The surface covered by the nanobody lay along a helix of the target, where nonpolar side chains sat among glutamates and serines, and extended onto a second helical stretch and neighbouring loops. The target was a PTS EIIA type-2 domain-containing protein from Erysipelotrichaceae, possibly represented by a single domain. All structures and all shifts in binding came from computation, and none was checked by experiment.

Target sequence: MHFDTKEEILDFMIKKLEAENAVKPGFRKSVYKREKIGSTLLENGVAIPHGMPTEVNKTSIVVATLENPVKWSSHWADLIILLAVPENNANEFESMIIELYSLISNTEIIKTIKNAVHVDELL

Starting nanobody: QVQLQESGGGLVQAGGSLRLSCAASGNTSLFGPVGWYRQAPGKEREFVAAITRAGRTEYADSVKGRFTISRDNAKNTVYLQMNSLKPEDTAVYYCASLIYGYWGQGTQVTVSS

In silico complex, binder last:
């Protein structure tokens, strides 16, 4: 699957959550607003976009691995992990965040994820 | 906006200890879960430790048993207690608000043999 821009892949991934009624209509705007505050890209090519918990109906994770990286701010990303966690799961969201940041700091774990996951394989 | 300021770095001999602080100012509701990272010259930045508001922690394998992350939510401050320091711990240490993407400017830690 080919994407040319950050916005194209975010749109695609958000649409999957919208189709499952996992998120409210305001979720899309909140993801883009969050990306404007500060990029969710990590140096190792992983981006973790997320939206406001008040706009989420059900905890959901969408994972995309890209054969062709997309520009994400000043770097390139080829592993995108879109998170949607509702307000009532805030402690779980924070736990997921620190676990993810710990896991993706290891380049061997990132390679394992990329080998096991292709665009649109999860959620 | 939230501002993050690291402090507590310095020069220490191998086997010694340092305690780093990461203090938040401004809109502290954006402080959230916090991570510590470090970067040595010529190397990629690496994860060190992270802590949630509720006190749950994660550590890199290289620092487990030597470093302890903690926080004082009333003071909007996160700490990294670094014990049994080794020369390979030499780096600039950064704190970050993980959900909101704010970073401090870093504090230098130098461990001499």
């Amino acid at each position: 699957m080919h994407f040319d821009t950050k916005e194209e892949i975010l749109d695609f991934m958000i649409k999957k959550l919208e189709a499952e009624n996992a998120v409210k209509p305001g979720f899309r705007k909140s993801v883009y607003k969050r990306e404007k505050i500060g990029s969710t890209l990590l140096e190792n090519g992983v981006a973790i976009p997320h939206g406001m918990p008040t706009e989420v109906n059900k905890t959901s994770i969408v994972v995309a691995t890209l054969e062709n990286p997309v520009k994400w701010s000043s770097h390139w990303a080829d592993l995108i992990i879109l998170l949607a966690v509702p307000e009532n799961n805030a402690n779980e969201f924070e736990s997921m965040i620190i676990e993810l940041y710990s896991l993706i700091s290891n380049t061997e774990i990132i390679k394992t994820i990329k080998n096991a996951v292709h665009v649109d394989e999860l959620l | 906006q939230v501002q993050l300021q690291e402090s507590g770095g310095g020069l220490v001999q191998a086997g010694g200890s340092l305690r780093l602080s990461c203090a938040a100012s401004g809109n502290t509701s954006l402080f959230g879960p916090v991570g510590w990272y470090r970067q040595a010259p010529g190397k990629e930045r690496e994860f060190v430790a992270a802590i949630t508001r509720a006190g749950r922690t994660e550590y890199a394998d290289s620092v487990k048993g030597r470093f302890t992350i903690s926080r004082d939510n009333a003071k909007n401050t996160v700490y990294l207690q670094m014990n049994s320091l080794k020369p390979e711990d030499t780096a600039v240490y950064y704190c970050a608000s993980l959900i909101y993407g704010y970073w401090g400017q870093g504090t230098q830690v130098t461990v001499s043999s």

Residues were numbered sequentially along each chain, without an antibody numbering scheme. At the outset, the nanobody's CDR1 and CDR2 met the target helix from Glu94 to Ser102, while CDR3 reached target Arg34, His50, Phe93, Ile97 and Tyr101. Framework residues added packing around target Tyr101 and Ser105. Each round mutated the reference, the best nanobody so far, and was judged against it.

Round 1 combined Tyr59→Phe with Leu98→Trp and gave a large predicted loss. Tyr59, in CDR2, had only grazed target Ser102, whereas Leu98, in CDR3, had packed against target Ile97 and Tyr101 and hydrogen-bonded to the latter through its backbone. The variant had no reliable pose. The indole may have been too bulky, but the effects of the mutations could not be separated.

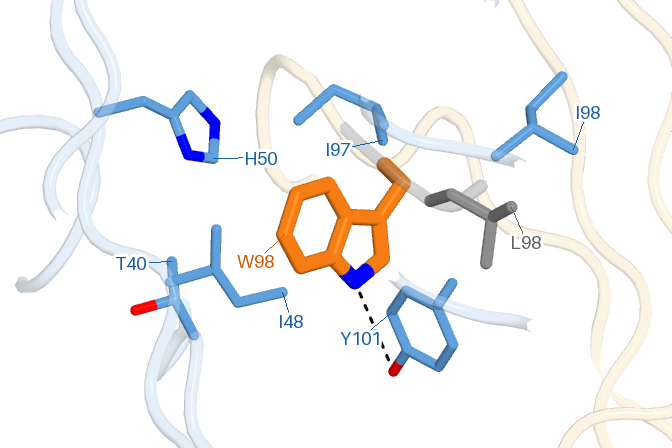
Leu98→Trp is shown near target Ile97, Ile98 and Tyr101, with the old side chain gray, the new one orange and target residues blue. The close-ups each come from a single predicted structure, whose polar contacts are dashed; the text goes by what most predictions agree on, which may be fewer bonds.

With Leu98→Tyr and Ile99→Phe in round 2, predicted affinity decreased sharply. The nanobody's Ile99 had rested on target Phe93 and Ile97, its backbone hydrogen-bonded to Arg34 and His50. Adjacent aromatic rings could have crowded this part of CDR3, although no dependable model of the complex emerged to show it.

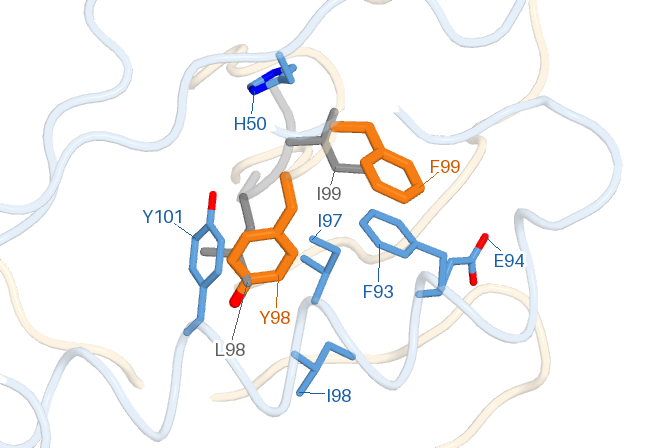
Leu98→Tyr and Ile99→Phe appear with target His50, Phe93, Ile97 and Tyr101.

Round 3 tested Glu58→Asn alone, and the variant was expected to be a weaker binder. This CDR2 glutamate had packed against target Ile98, Glu99 and Ser102, close to the like charge of Glu99. Asparagine removed that apparent repulsion and hydrogen-bonded to Ser102, but no longer reached Ile98 or Glu99. By inference, the glutamate's overall fit outweighed any cost of its charge.

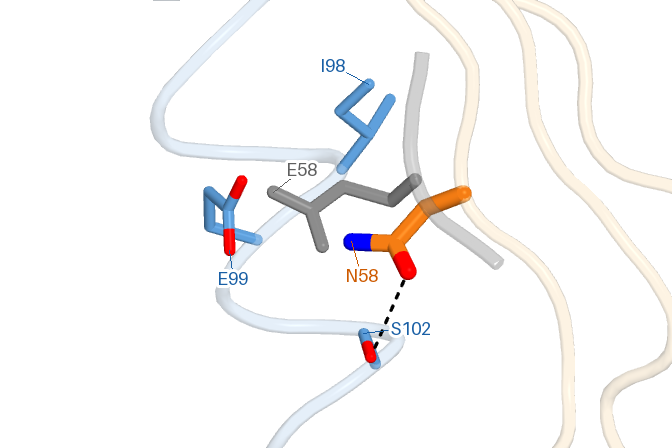
Glu58→Asn is drawn beside target Ile98, Glu99 and Ser102.

Ile51→Trp and Leu98→Met, in round 4, made the nanobody far less likely to bind, by the model. Ile51 in CDR2 had hardly met target Ile98, and residues at its position commonly point into a nanobody's core, where tryptophan would be hard to accommodate. Methionine offered a more flexible chain to target Ile97 and Tyr101. Without a trustworthy pose, the cause stayed open.

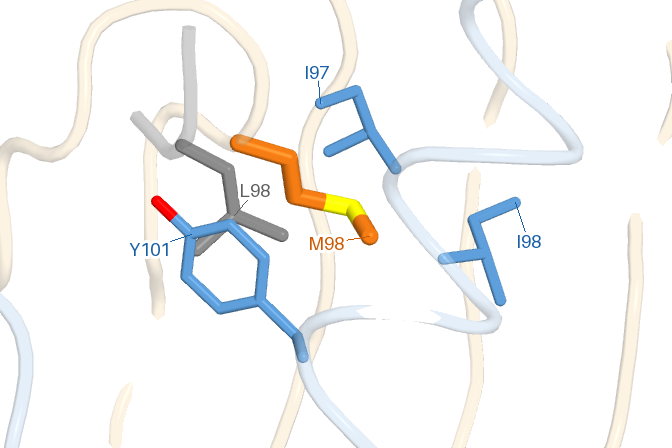
Leu98→Met is shown among target Ile97, Ile98 and Tyr101.

In round 5, Leu98→Tyr with Gly101→Ala produced another large predicted loss. The nanobody's Gly101 had made only glancing contact with target Arg34, but replacing a glycine can restrict the shape of a loop. No pose could be assigned with confidence. Every aromatic replacement of Leu98 had now fared badly, though always alongside another mutation.

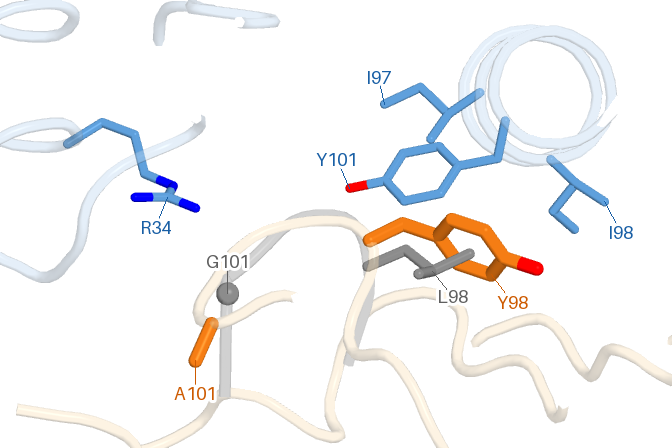
Leu98→Tyr and Gly101→Ala appear with target Arg34, Ile97, Ile98 and Tyr101.

Round 6 paired Pro33→Tyr with Ile99→Lys, and predicted affinity fell steeply. Pro33, in CDR1, had packed against target Glu94. The variant put a large ring there and a positive charge where isoleucine had met the nonpolar Phe93 and Ile97 of the target. Either could have been disruptive, and the binding geometry was unresolved.

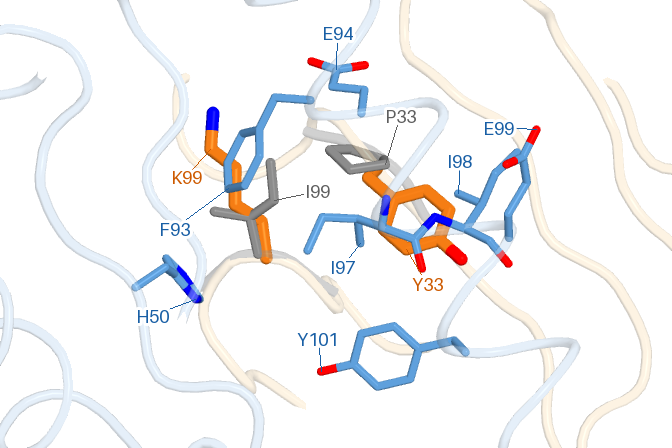
Pro33→Tyr and Ile99→Lys, laid onto the reference pose, are shown with target Phe93, Glu94 and Ile97.

The Ala54→Ser and Glu58→Asn variant of round 7 was less likely to bind, by the model. Ala54 sat in CDR2 at the fringe of the interface, scarcely touching target Asn91. No reliable pose was found. Since Glu58→Asn had already brought a predicted loss alone, the added hydroxyl evidently did not rescue it.

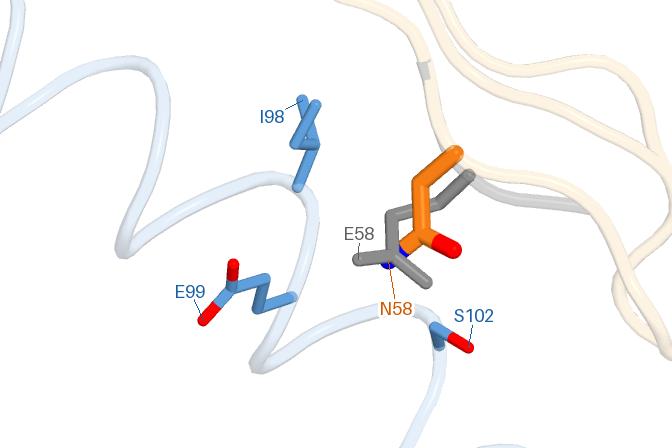
Glu58→Asn is displayed against target Ile98, Glu99 and Ser102.

Round 8 introduced Arg56→Lys and Leu98→Ala, for a predicted gain. In CDR2, Lys56 kept the arginine's packing and hydrogen bond with target Ser95, and added packing on Ile98 and Glu99 and a salt bridge to Glu99. In CDR3, Ala98 only brushed target Arg34, Leu42 and Tyr101, giving up the leucine's closer contacts.

The framework contacts shifted too. The nanobody's Glu44 replaced Arg45 against target Glu43 and hydrogen-bonded to the backbone of Asn44, while its Phe47 gained a backbone hydrogen bond to Glu43. Its Tyr102 left target Ile37. Charge pairing and a less crowded CDR3 were both plausible contributors, but neither mutation was isolated. Both were carried forward in the new reference.

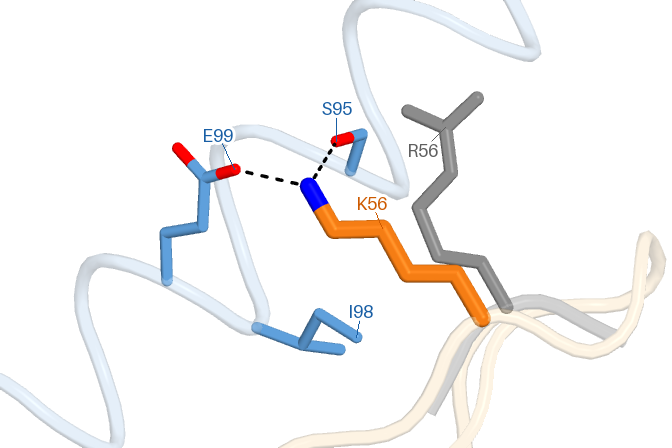
Arg56→Lys is shown with target Ser95, Ile98 and Glu99.

Tyr59→Gly and Tyr100→Lys left predicted affinity essentially unchanged in round 9. Position 59 still only grazed target Ser102, and CDR3 position 100 exchanged light contact with target Arg34 and Phe93 for light contact with Arg34 and Ile37. The nanobody's Glu44 contacts disappeared, as did the packing of its Ile99 on target Phe93. Neither tyrosine seemed essential, and the reference was kept.

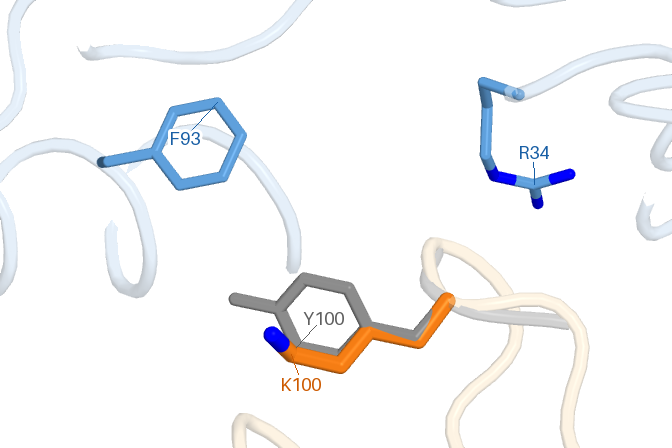
Tyr100→Lys appears near target Arg34 and Phe93.

After Thr52→Met and Glu58→Asn in round 10, the nanobody was expected to be a much weaker binder. Thr52, in CDR2, had fitted against target Glu94 and Ile98. The predicted loss was larger than that seen earlier with Glu58→Asn alone, hinting that methionine was too long, but the reference had since changed and the variant lacked a credible pose.

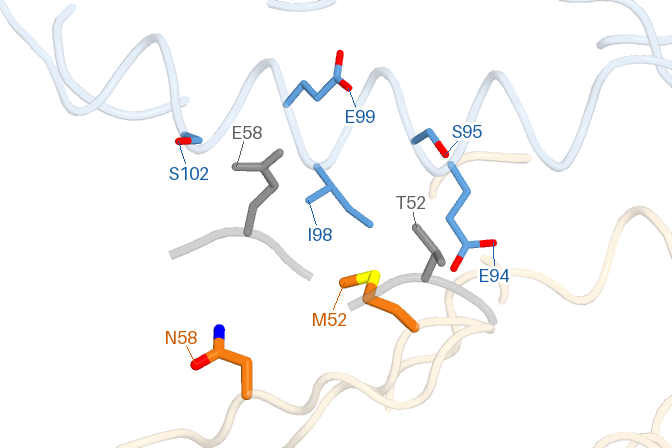
Thr52→Met and Glu58→Asn are drawn with target Glu94, Ile98, Glu99 and Ser102.

Round 11 made the single mutation Ile99→Val, and predicted affinity decreased. In the reference, Ile99 packed against target Ile48, His50, Phe93 and Ile97, with backbone hydrogen bonds to Arg34, His50 and Tyr101. Valine lost the packing on Ile48 and His50 and the bond to Tyr101, and the nanobody's Glu44 contacts also lapsed. One carbon fewer apparently left this largely nonpolar site underfilled.

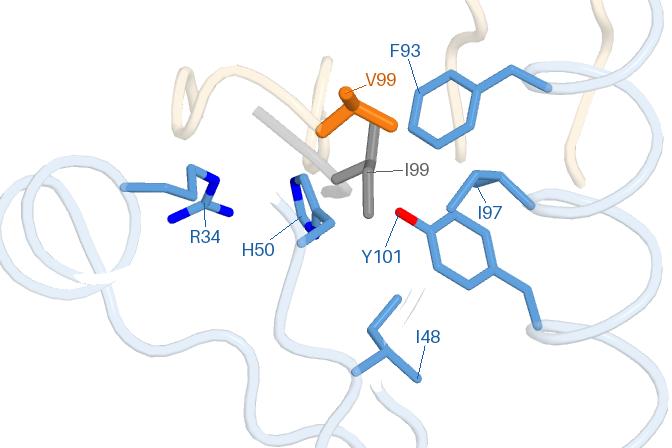
Ile99→Val is shown among target Ile48, His50, Phe93, Ile97 and Tyr101.

Ala98→Gly, in round 12, caused a large predicted loss. Glycine formed a backbone hydrogen bond to target Tyr101, which alanine had barely met, but the neighbouring Ile99 stopped packing on target His50 and the nanobody's Glu44 lost its contacts. These changes hardly explained so large an effect. One possibility was that glycine left CDR3 too flexible.

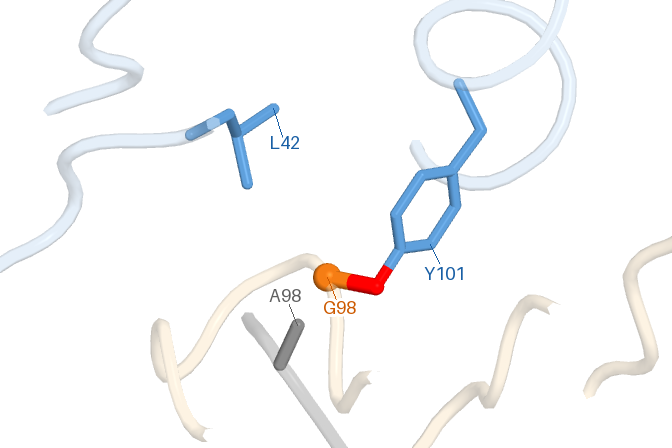
Ala98→Gly appears beside target Leu42 and Tyr101.

For Ile99→Ala in round 13, the model indicated a nanobody less likely to bind. Alanine kept backbone hydrogen bonds to target Arg34 and Tyr101, but packed only on Ile97. Elsewhere, the nanobody's Pro33 reached target Ile97 and its Ala98 engaged Tyr101, while the Glu44 contacts and the bond from Phe47 to target Glu43 were lost. As with valine, the likely cost was reduced nonpolar packing.

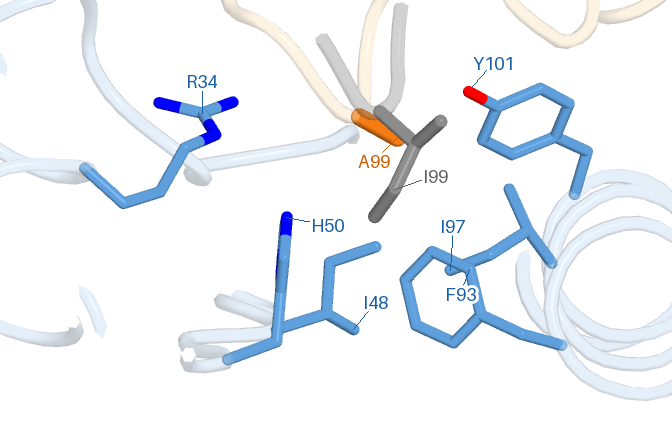
Ile99→Ala is displayed with target Arg34, Ile48, His50, Phe93 and Ile97.

Round 14 tried Ala50→Ser, and predicted affinity dropped greatly. The methyl group of this CDR2 alanine had packed on target Ile98. A hydroxyl buried against a hydrocarbon would give up water without gaining a partner, a reasonable explanation, although no secure pose was available to support it.

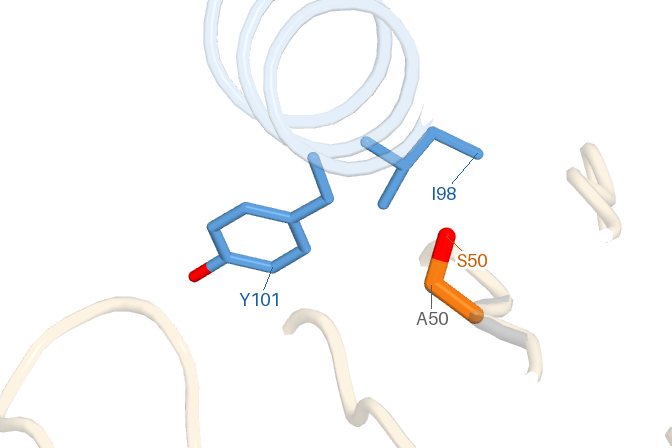
Ala50→Ser, laid onto the reference pose, is shown near target Ile98 and Tyr101.

A large predicted loss followed Pro33→Trp and Thr52→Leu in round 15. Both original residues had lain against target Glu94, and Thr52 against Ile98 as well. Enlarging them together may have held the nanobody away from the helix, but the complex could not be modelled reliably.

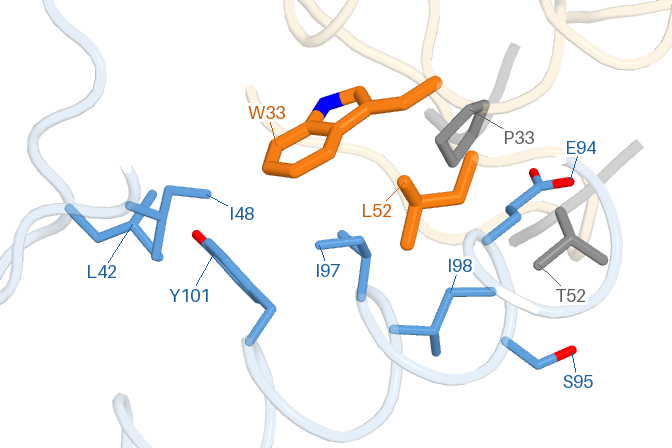
Pro33→Trp and Thr52→Leu appear with target Glu94, Ser95, Ile97 and Ile98.

Round 16 combined Pro33→Ala with Glu58→Lys, and the result was expected to be a far weaker binder. Ala33 kept the packing on target Glu94 and added a backbone hydrogen bond to it. Lys58 retained the glutamate's packing and replaced the like-charge approach to target Glu99 with a salt bridge. The nanobody's Ala98 gained a backbone bond to target Arg34, while Phe47 left target Ser105 and the Glu44 contacts vanished. The mostly favorable-looking contacts did not account for the outcome.

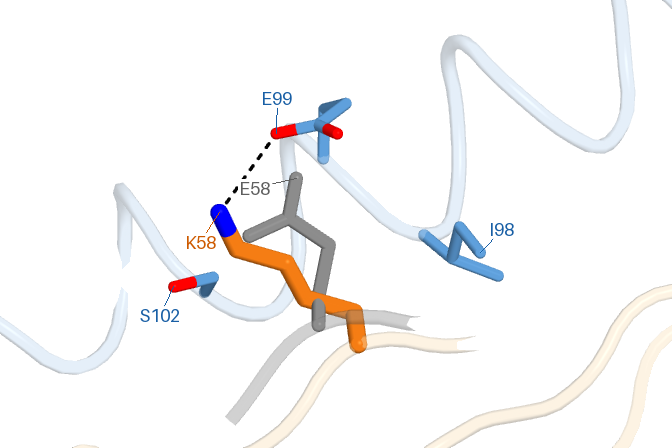
Glu58→Lys is drawn beside target Ile98, Glu99 and Ser102.

With Gly32→Arg and Thr52→His in round 17, binding became much less likely, by the model. Gly32, in CDR1, had only skimmed target Glu94. Arginine might in principle have paired with that acid, but no convincing pose resulted. Histidine was another larger replacement for Thr52 against target Glu94 and Ile98, consistent with limited room there, though none had been tested alone.

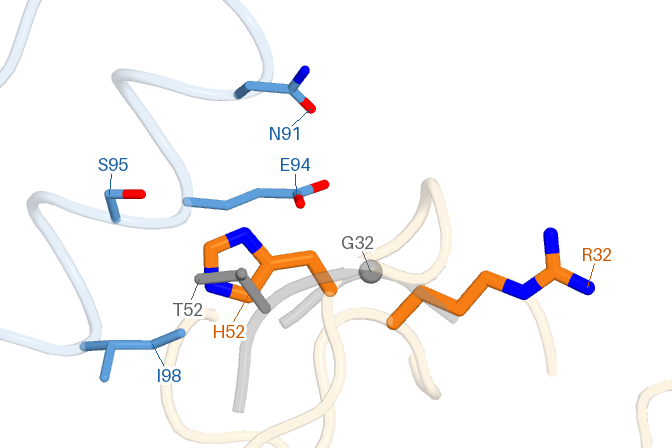
Gly32→Arg and Thr52→His are shown with target Asn91, Glu94, Ser95 and Ile98.

In round 18, Pro33→Ala by itself increased predicted affinity and was kept. Alanine packed on target Glu94 as proline had. The nanobody's Tyr37 gained packing on target Tyr101, its Ala98 a backbone hydrogen bond to that residue, and its Glu58 a hydrogen bond to target Ser102. The Glu44 contacts and the packing of Arg53 on target Glu94 were lost. Removing the ring may have let the nanobody settle differently on the helix.

This result also implicated Glu58→Lys, at least alongside Ala33, in the predicted loss of round 16. With Lys56 already paired to target Glu99, another positive charge nearby may have been unwelcome.

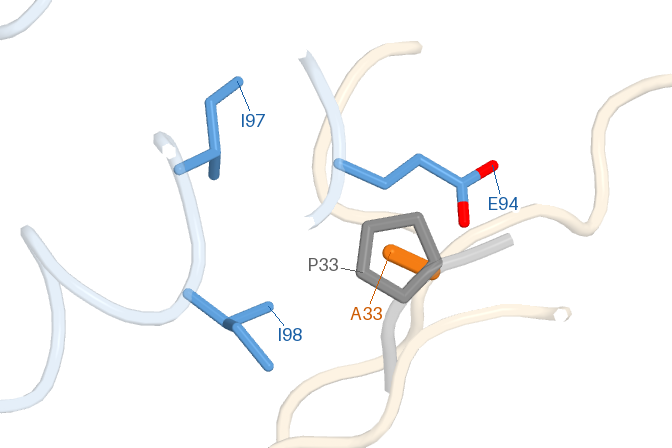
Pro33→Ala appears with target Glu94, Ile97 and Ile98.

The best design overall carried Pro33→Ala, Arg56→Lys and Leu98→Ala. It was expected to be a much stronger binder than the starting nanobody, with moderate confidence in its modelled interface.

Final nanobody: QVQLQESGGGLVQAGGSLRLSCAASGNTSLFGAVGWYRQAPGKEREFVAAITRAGKTEYADSVKGRFTISRDNAKNTVYLQMNSLKPEDTAVYYCASAIYGYWGQGTQVTVSS

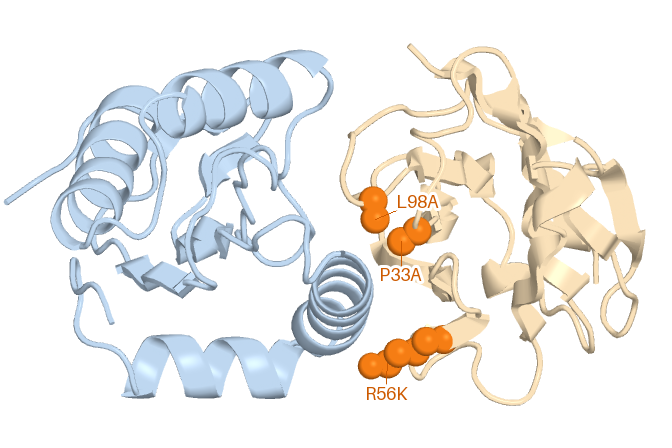
The whole final complex is shown with the target pale blue, the nanobody pale orange and the side chains that differ from the start as orange spheres.

Against this target, the predictions favored compact side chains facing the helix. Alanine suited nanobody position 33 against target Glu94, and Ala50 and Thr52 covered target Ile98. In CDR3, they favored alanine over glycine at position 98 and isoleucine over shorter residues at position 99, beside target Phe93, with the loop's backbone hydrogen-bonded to target Arg34, His50 and Tyr101. In CDR2, the preferred arrangement had Lys56 paired with target Glu99, a mutation tested only together with Leu98→Ala, and Glu58 retained beside target Ser102 despite the nearby like charge. The framework aromatics Tyr37 and Phe47 packed on target Tyr101 and were never varied, while nanobody positions 59 and 100 appeared tolerant.

The predictions disfavored a hydroxyl at nanobody position 50, asparagine or lysine at 58, and trimming of Ile99. Larger residues at 33, 52 and 98, and phenylalanine or lysine at 99, also fared poorly, though only in paired mutations. An added salt bridge or hydrogen bond did not by itself assure a predicted gain, and the fit of each side chain to this surface appeared to matter at least as much.